The target is a bacterial protein of the Roadblock/LC7/MglB family, a predicted regulator of Ras-like GTPase activity. The site lies mainly on two helices, one near each end of the chain, and mixes hydrophobic side chains with charged ones.

Target sequence: MPFKSLLKRLLEDIPGALGAIIVDWEGESVDHVTRVDDYDIKVLGAHGGIILSQLKDTLSRIDSGELEQVVIRAGEKKILISPLTEEYLLILELGQAAIAARAAYKMHLCVDALRDEFVFD

Starting nanobody sequence: EVQLVESGGGVVQPGGSLRLSCAASGFTVDPHNMYWYRQAAGIERELIASIIVADRTKYVDSVKGRFTISRDNSENTMYLQMNSLRAEDTGLYYCAARVPVRYISVIYWGQGTLVTVSS

Co-folded model of the target and the binder:
């Protein structure tokens, strides 16, 4: 499936976005797009599944709803992580110039589109 | 306030055509994910077509080649062109849209428009 075109559109729609990656829950890359060197997004991809799994486990212990999105702010960098399916997740890396709330909105649109790719196929 | 209003349903003969419209307000149809569903009597509502960013479209097998989903940004309206209609296409047709609201994507539904295919 041409996931790369959806990821390219996501980055085009978010000024200041640095990269996006789809990985499985063990960190194996499905596809990615970056505006910068791809080291950081691949490191994030390799660890995203562990991060989400630990959060999902924690939330289940307190009878919370399903995990929908994680936002990490670290210095000048912002990272958004969303589950896509039982097997895949999406990670978006934002630089200083990106507006996080706008990026989160665009990420929801992309997540919805990617999920639809799995439903019909 | 998000609203979706379907129109264009009616009675048509087998082999005929209809064009359904879904007028949207409170959000722009592009680039949001939008859908057509149908519900026949005694059956759960089924997804039949979707349109997403960059106007990428998908269809279930039962309507492929006969139905075309589209949208017109200047009219803020989504359409379903239904050709070669069959009796089994009879049902209540709904449009739906996924619109991010605060921290989640919410699905909104229209009220439905009835399509009857009969001799």
């Amino acid at each position: 499936m041409p996931f790369k075109s959806l990821l390219k559109r996501l980055l085009e729609d978010i000024p200041g976005a640095l990269g996006a990656i789809i990985v499985d829950w063990e960190g194996e890359s499905v596809d990615h797009v970056t505006r910068v060197d791809d080291y950081d997004i691949k490191v994030l991809g390799a660890h995203g599944g562990i991060i989400l799994s630990q959060l999902k486990d924690t939330l289940s212990r307190i009878d919370s709803g399903e995990l929908e999105q994680v936002v990490i702010r670290a210095g000048e960098k912002k990272i958004l992580i969303s589950p896509l399916t039982e097997e895949y997740l999406l990670i978006l890396e934002l630089g200083q110039a990106a507006i996080a709330a706008r990026a989160a909105y665009k990420m929801h649109l992309c997540v919805d589109a990617l999920r639809d790719e799995f439903v019909f196929d | 306030e998000v609203q979706l209003v379907e129109s264009g349903g009616g009675v048509v003969q087998p082999g005929g055509s209809l064009r359904l419209s879904c007028a949207a307000s409170g959000f722009t149809v592009d680039p949001h994910n939008m859908y057509w569903y149908r519900q026949a009597a005694g059956i759960e509502r089924e997804l039949i077509a979707s349109i997403i960013v960059a106007d990428r479209t998908k269809y279930v097998d039962s309507v492929k080649g006969r139905f075309t989903i589209s949208r017109d940004n200047s009219e803020n309206t989504m359409y379903l062109q239904m050709n070669s209609l069959r009796a089994e296409d009879t049902g209540l047709y709904y449009c739906a849209a996924r619109v991010p609201v605060r921290y989640i994507s919410v699905i909104y539904w229209g009220q439905g428009t009835l399509v009857t295919v009969s001799s």

Numbering runs sequentially along each chain, with no antibody scheme. All structures and outcomes here are computed rather than measured.

At the start, the binder's CDR1 meets target Tyr105, Leu109, Asp112 and Asp116. CDR2 spans both helices, from target Ser5 and Arg9 across to Glu117 and Phe120, while CDR3 lies around target His108 and Asp112.

Once Ala54 to Gly is introduced in CDR2, the predicted interaction weakens. Alanine only grazes target Arg9, and the glycine candidate has no reliably modelled pose, so the contacts explain little. Glycine may loosen the loop. The starting design remains the running best.

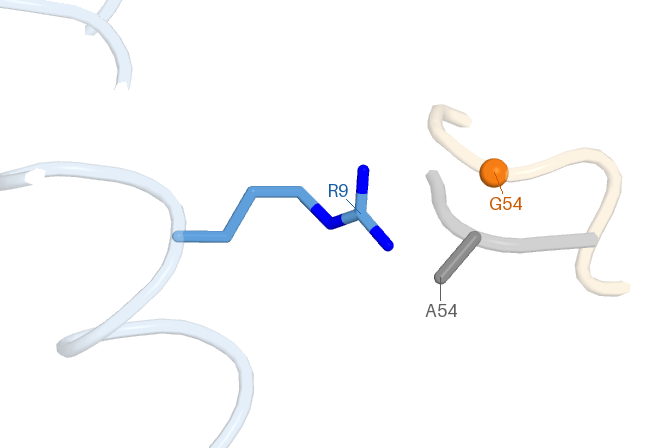
Ala54 to Gly beside target Arg9, with the old side chain gray, the new one orange and target residues blue. These views use one predicted model apiece and draw its polar contacts as dashes; the discussion ignores those that don't recur across predictions.

Val53 to Leu, also in CDR2, behaves as a greatly improved binder in the prediction. Valine rests against target Arg9 alone, whereas leucine also reaches Leu6 and Cys110, apparently filling space between the helices. CDR1 adjusts too: binder Asp30 gains a salt bridge to target Arg9, Pro31 meets target Leu109, and Asn33 trades its hydrogen bonds to target Asp112 and Asp116 for one to the Leu109 backbone. This candidate becomes the running best.

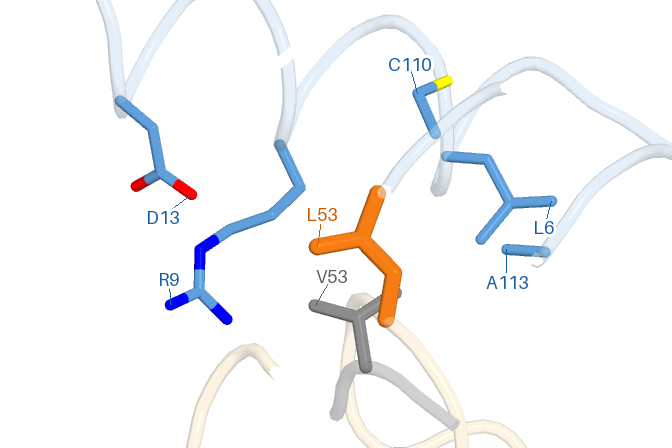
Val53 to Leu among target Leu6, Arg9, Cys110 and Ala113.

Tyr35 to Phe in CDR1 is expected to leave the nanobody binding far less tightly. The ring still lies against target Asp116 but cannot hydrogen bond to it. Binder Asn33 picks up a bond to that aspartate without rescuing the candidate, which suggests that the tyrosine hydroxyl itself matters.

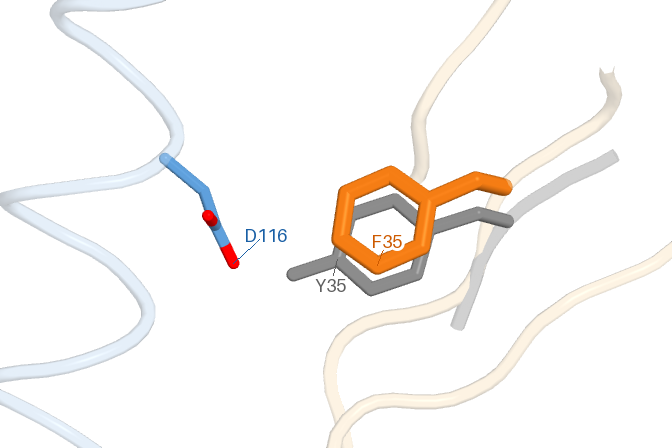
Tyr35 to Phe beside target Asp116.

With Asn33 to Lys in place in CDR1, predicted binding is much weaker than for the running best. Asparagine bonds to the backbone of target Leu109 and sits against Ala113. The candidate cannot be placed with confidence, but lysine is plausibly too long for a position so close to the helix, even with acidic residues nearby.

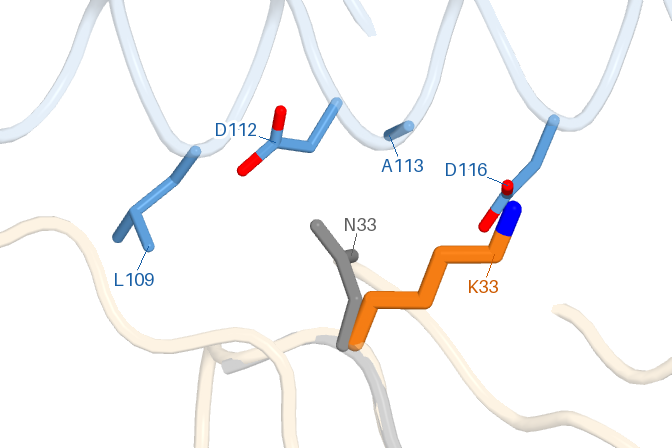
Asn33 to Lys, laid onto the earlier design's pose, with target Leu109, Asp112, Ala113 and Asp116.

For His32 to Phe in CDR1 together with Arg56 to Gln in CDR2, the computed change in binding is a large decrease. The histidine hydrogen bonds to target Tyr105, and the arginine links target Pro2, Ser5 and Leu6 with Glu117. Phenylalanine cannot make that hydrogen bond, nor glutamine a salt bridge, but there is no trustworthy pose and neither swap can be blamed alone.

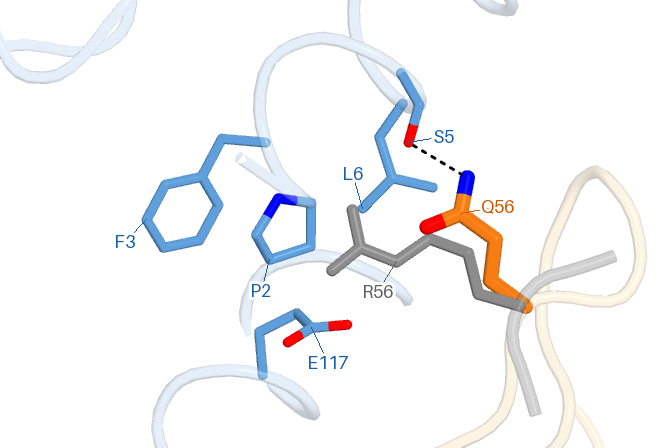
Arg56 to Gln near target Pro2, Ser5, Leu6 and Glu117.

In the candidate pairing Asn33 to Met in CDR1 with Arg102 to Asn in CDR3, the modelled association is much weaker than in the running best. Its pose is again uncertain. Binder Arg102 only brushes target His108, so losing the small, hydrogen-bonding Asn33 seems the likelier cause, though the pair does not establish that.

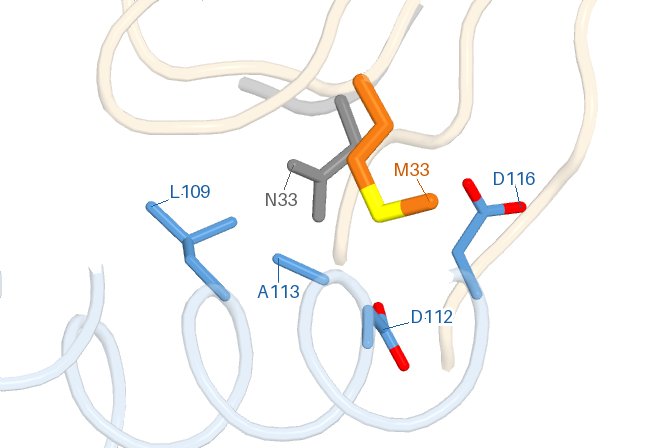
Asn33 to Met near target Leu109, Asp112, Ala113 and Asp116.

Once Arg98 to Gln is introduced in CDR3, the predicted interaction weakens. Both side chains lie against target Asp112. Even without a salt bridge, arginine's positive charge probably suits this acidic patch better than a neutral amide does.

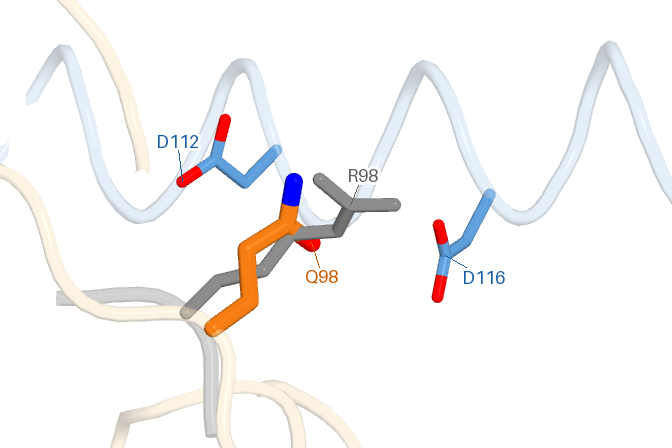
Arg98 to Gln beside target Asp112 and Asp116.

The candidate combining Lys58 to Arg in CDR2 with Ile104 to His in CDR3 is predicted to be an improved binder. Lysine pairs only with target Glu117, while arginine's broad guanidinium group bridges to both Glu117 and Asp121, and its side chain leans on Phe120. Histidine hydrogen bonds to target Glu68, which isoleucine hardly reaches. Either swap could account for the gain, and both pass into the running best.

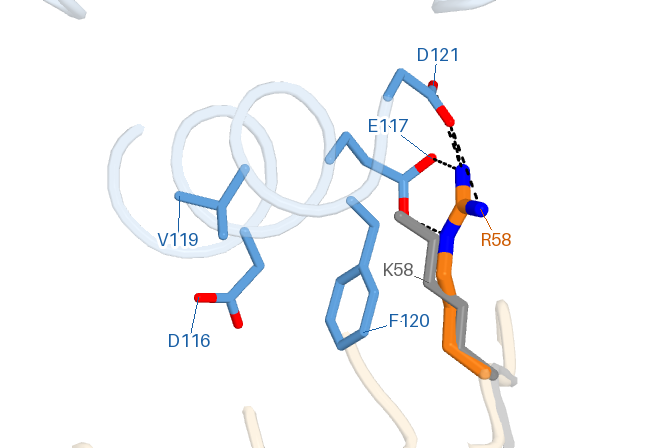
Lys58 to Arg near target Glu117, Phe120 and Asp121.

Pro100 to Asp in CDR3 is expected to leave the nanobody binding far less tightly. Proline nestles against target Tyr105, His108 and Leu109. Aspartate gains a hydrogen bond to His108 but gives up Tyr105 and brings a negative charge close to target Asp112. Binder His32 also loses its hold on target Tyr105 and Leu109, so repulsion and disturbed packing probably both contribute.

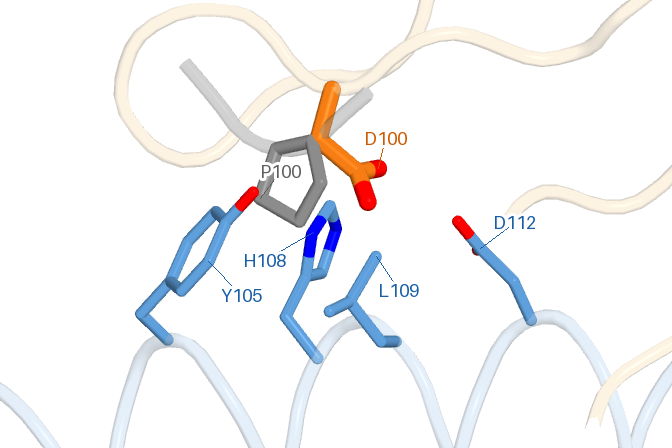
Pro100 to Asp among target Tyr105, His108, Leu109 and Asp112.

With Leu53 to Ile in place in CDR2, computed binding is much weaker than for the running best. Isoleucine keeps target Leu6 and Cys110 and adds Ala113, but loses Arg9. Shape seems to count here: isoleucine and valine both branch next to the backbone, and neither reproduces leucine's fit.

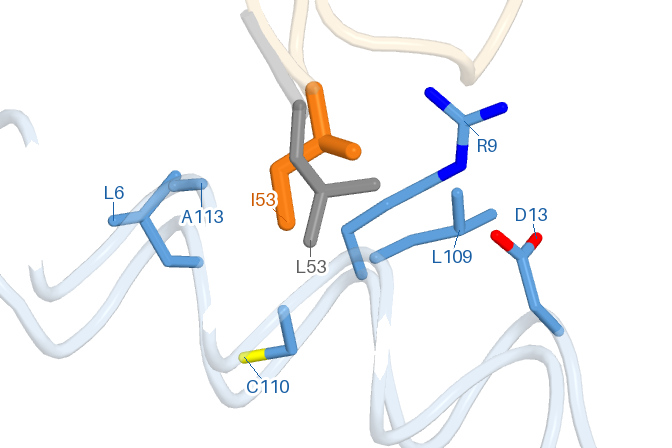
Leu53 to Ile among target Leu6, Arg9, Cys110 and Ala113.

For Arg58 to Tyr in CDR2, the predicted change in binding is a large decrease. The ring keeps contact with target Phe120, but the salt bridges to Glu117 and Asp121 disappear. Aromatic packing apparently cannot replace a positive charge at this acidic end of the site.

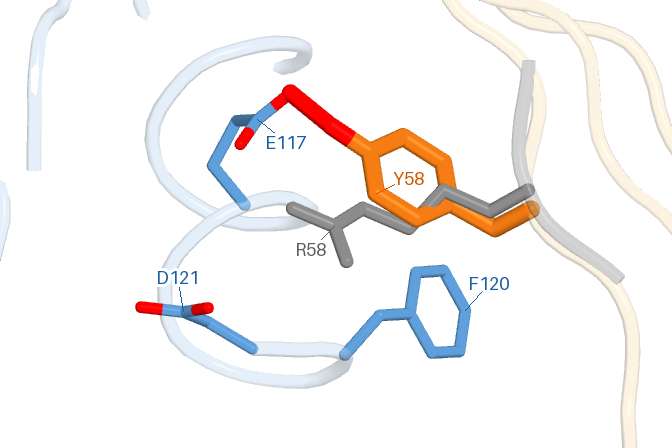
Arg58 to Tyr near target Glu117, Phe120 and Asp121.

In the candidate with Arg56 to Tyr in CDR2, the modelled association is much weaker than in the running best. Tyrosine lies against target Pro2, Ser5 and Leu6, but lacks arginine's hydrogen bonds to the Pro2 backbone and Ser5, and its salt bridge to Glu117. Binder Asp30 also loses its pairing with target Arg9. These polar links seem worth more than the ring's packing.

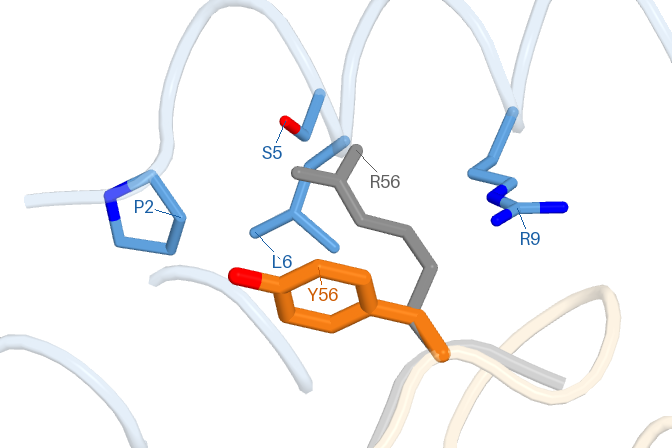
Arg56 to Tyr, with the old binder laid onto the new pose, near target Pro2, Ser5, Leu6 and Arg9.

Once Ser50 to Tyr is introduced in CDR2, the predicted interaction strengthens. Serine scarcely reaches target Phe120. Tyrosine packs against both Phe120 and Asp116, and hydrogen bonds to the Asp116 backbone and to Glu117. Filling this gap appears to outweigh the lost contact between binder framework Leu47 and target Phe120. Tyr50 joins the running best.

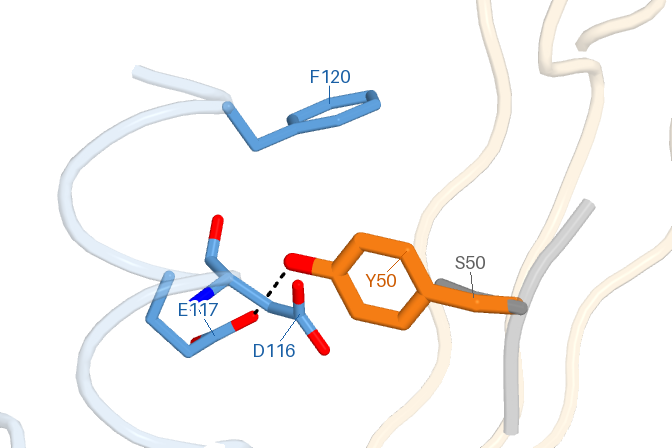
Ser50 to Tyr beside target Asp116, Glu117 and Phe120.

Tyr50 to Phe in CDR2, together with Val99 to Trp in CDR3, is expected to leave the nanobody binding less tightly. Phenylalanine preserves the packing but loses the hydrogen bonds to target Asp116 and Glu117. Tryptophan, like valine, only skims target Tyr105. The missing hydroxyl is the simpler explanation, although the added bulk cannot be excluded.

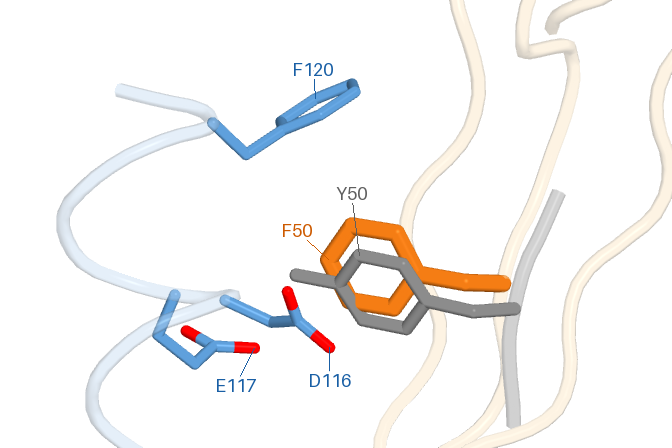
Tyr50 to Phe beside target Asp116, Glu117 and Phe120.

With Pro100 to Glu in place in CDR3, predicted binding is weaker than for the running best. Glutamate retains target Tyr105 and His108 but loses Leu109, and binder His32 again loses its hydrogen bond to target Tyr105. Both acidic replacements thus disturb CDR1, suggesting that the compact proline also supports the neighbouring loop.

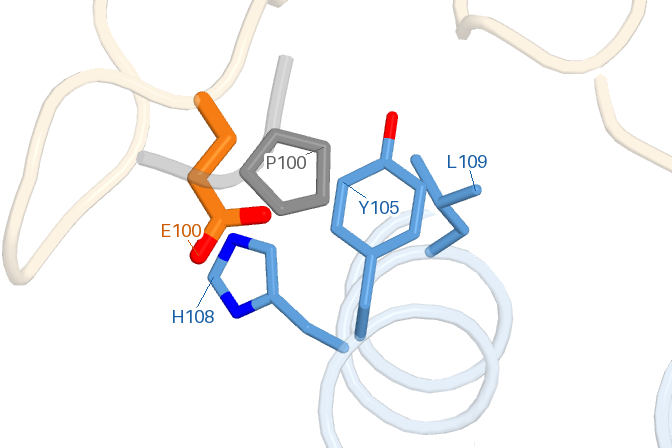
Pro100 to Glu among target Tyr105, His108 and Leu109.

For Arg58 to Val in CDR2, the computed change in binding is a decrease. Valine still touches target Phe120 but cannot pair with Glu117, and binder Arg56 loses its contacts with target Pro2, Ser5 and Leu6. As with tyrosine here, packing without charge seems insufficient.

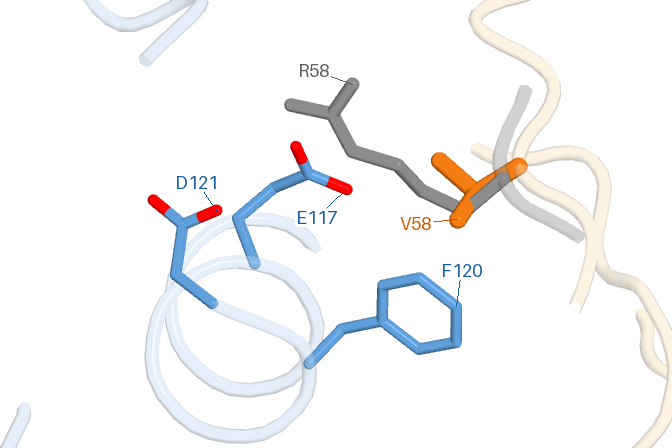
Arg58 to Val near target Glu117, Phe120 and Asp121.

In the candidate with Asn33 to His in CDR1, the modelled association is much weaker than in the running best. Histidine keeps the bond to the target Leu109 backbone and the contact with Ala113, and adds packing against Asp112, so the contacts do not explain the loss. Crowding is plausible, since histidine, lysine and methionine are all larger than asparagine.

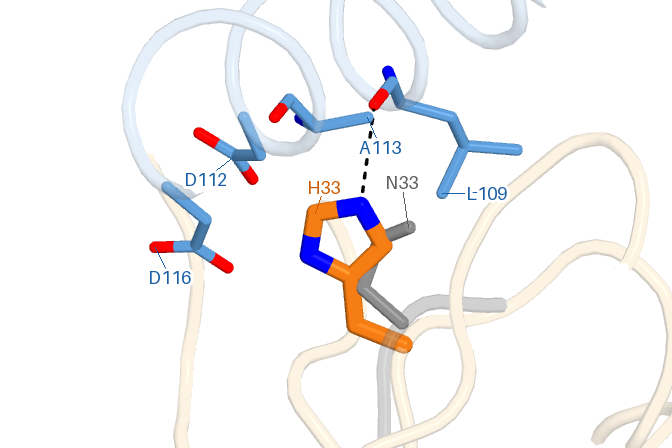
Asn33 to His near target Leu109, Asp112, Ala113 and Asp116.

The best design in the series carries Val53 to Leu, Lys58 to Arg, Ile104 to His and Ser50 to Tyr. Its predicted binding is far better than that of the start, and its interface is modelled with confidence.

Final sequence: EVQLVESGGGVVQPGGSLRLSCAASGFTVDPHNMYWYRQAAGIERELIAYIILADRTRYVDSVKGRFTISRDNSENTMYLQMNSLRAEDTGLYYCAARVPVRYHSVIYWGQGTLVTVSS

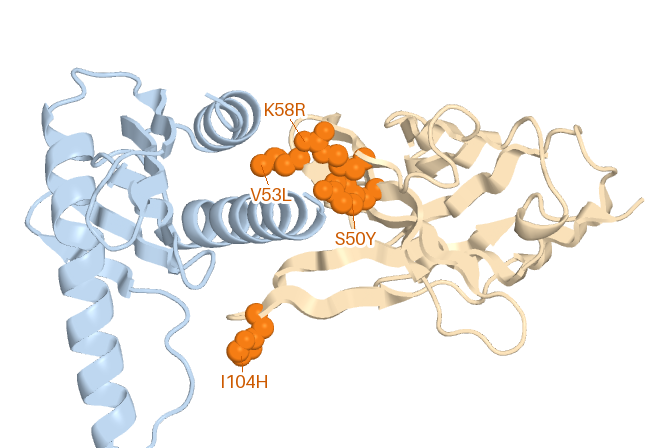
The whole final complex, with the target pale blue, the binder pale orange and the side chains that differ from the start as orange spheres.

Against this target, the predictions favor a well-shaped hydrophobic contact between the helices, with polar contacts along the acidic stretch beside it. On the binder, that means leucine at 53, reaching target Leu6, Arg9 and Cys110, and tyrosines at 35 and 50, whose hydroxyls engage target Asp116 and Glu117. They favor arginine at 56 and 58, facing target Glu117, and at 98, beside target Asp112. The case for binder His104 is less clear, since it is never tested alone and its bond to target Glu68 is absent from the final model.

Where the binder lies close against the helix around target Leu109, the predictions favor a small, polar Asn33 and a compact Pro100, with His32 placed to hydrogen bond to target Tyr105. The binder changes they argue against are larger side chains at 33, acids at 100, branching next to the backbone at 53, glycine at 54, loss of the tyrosine hydroxyl at 35 and probably at 50, and neutral replacements for the arginines at 56, 58 and 98.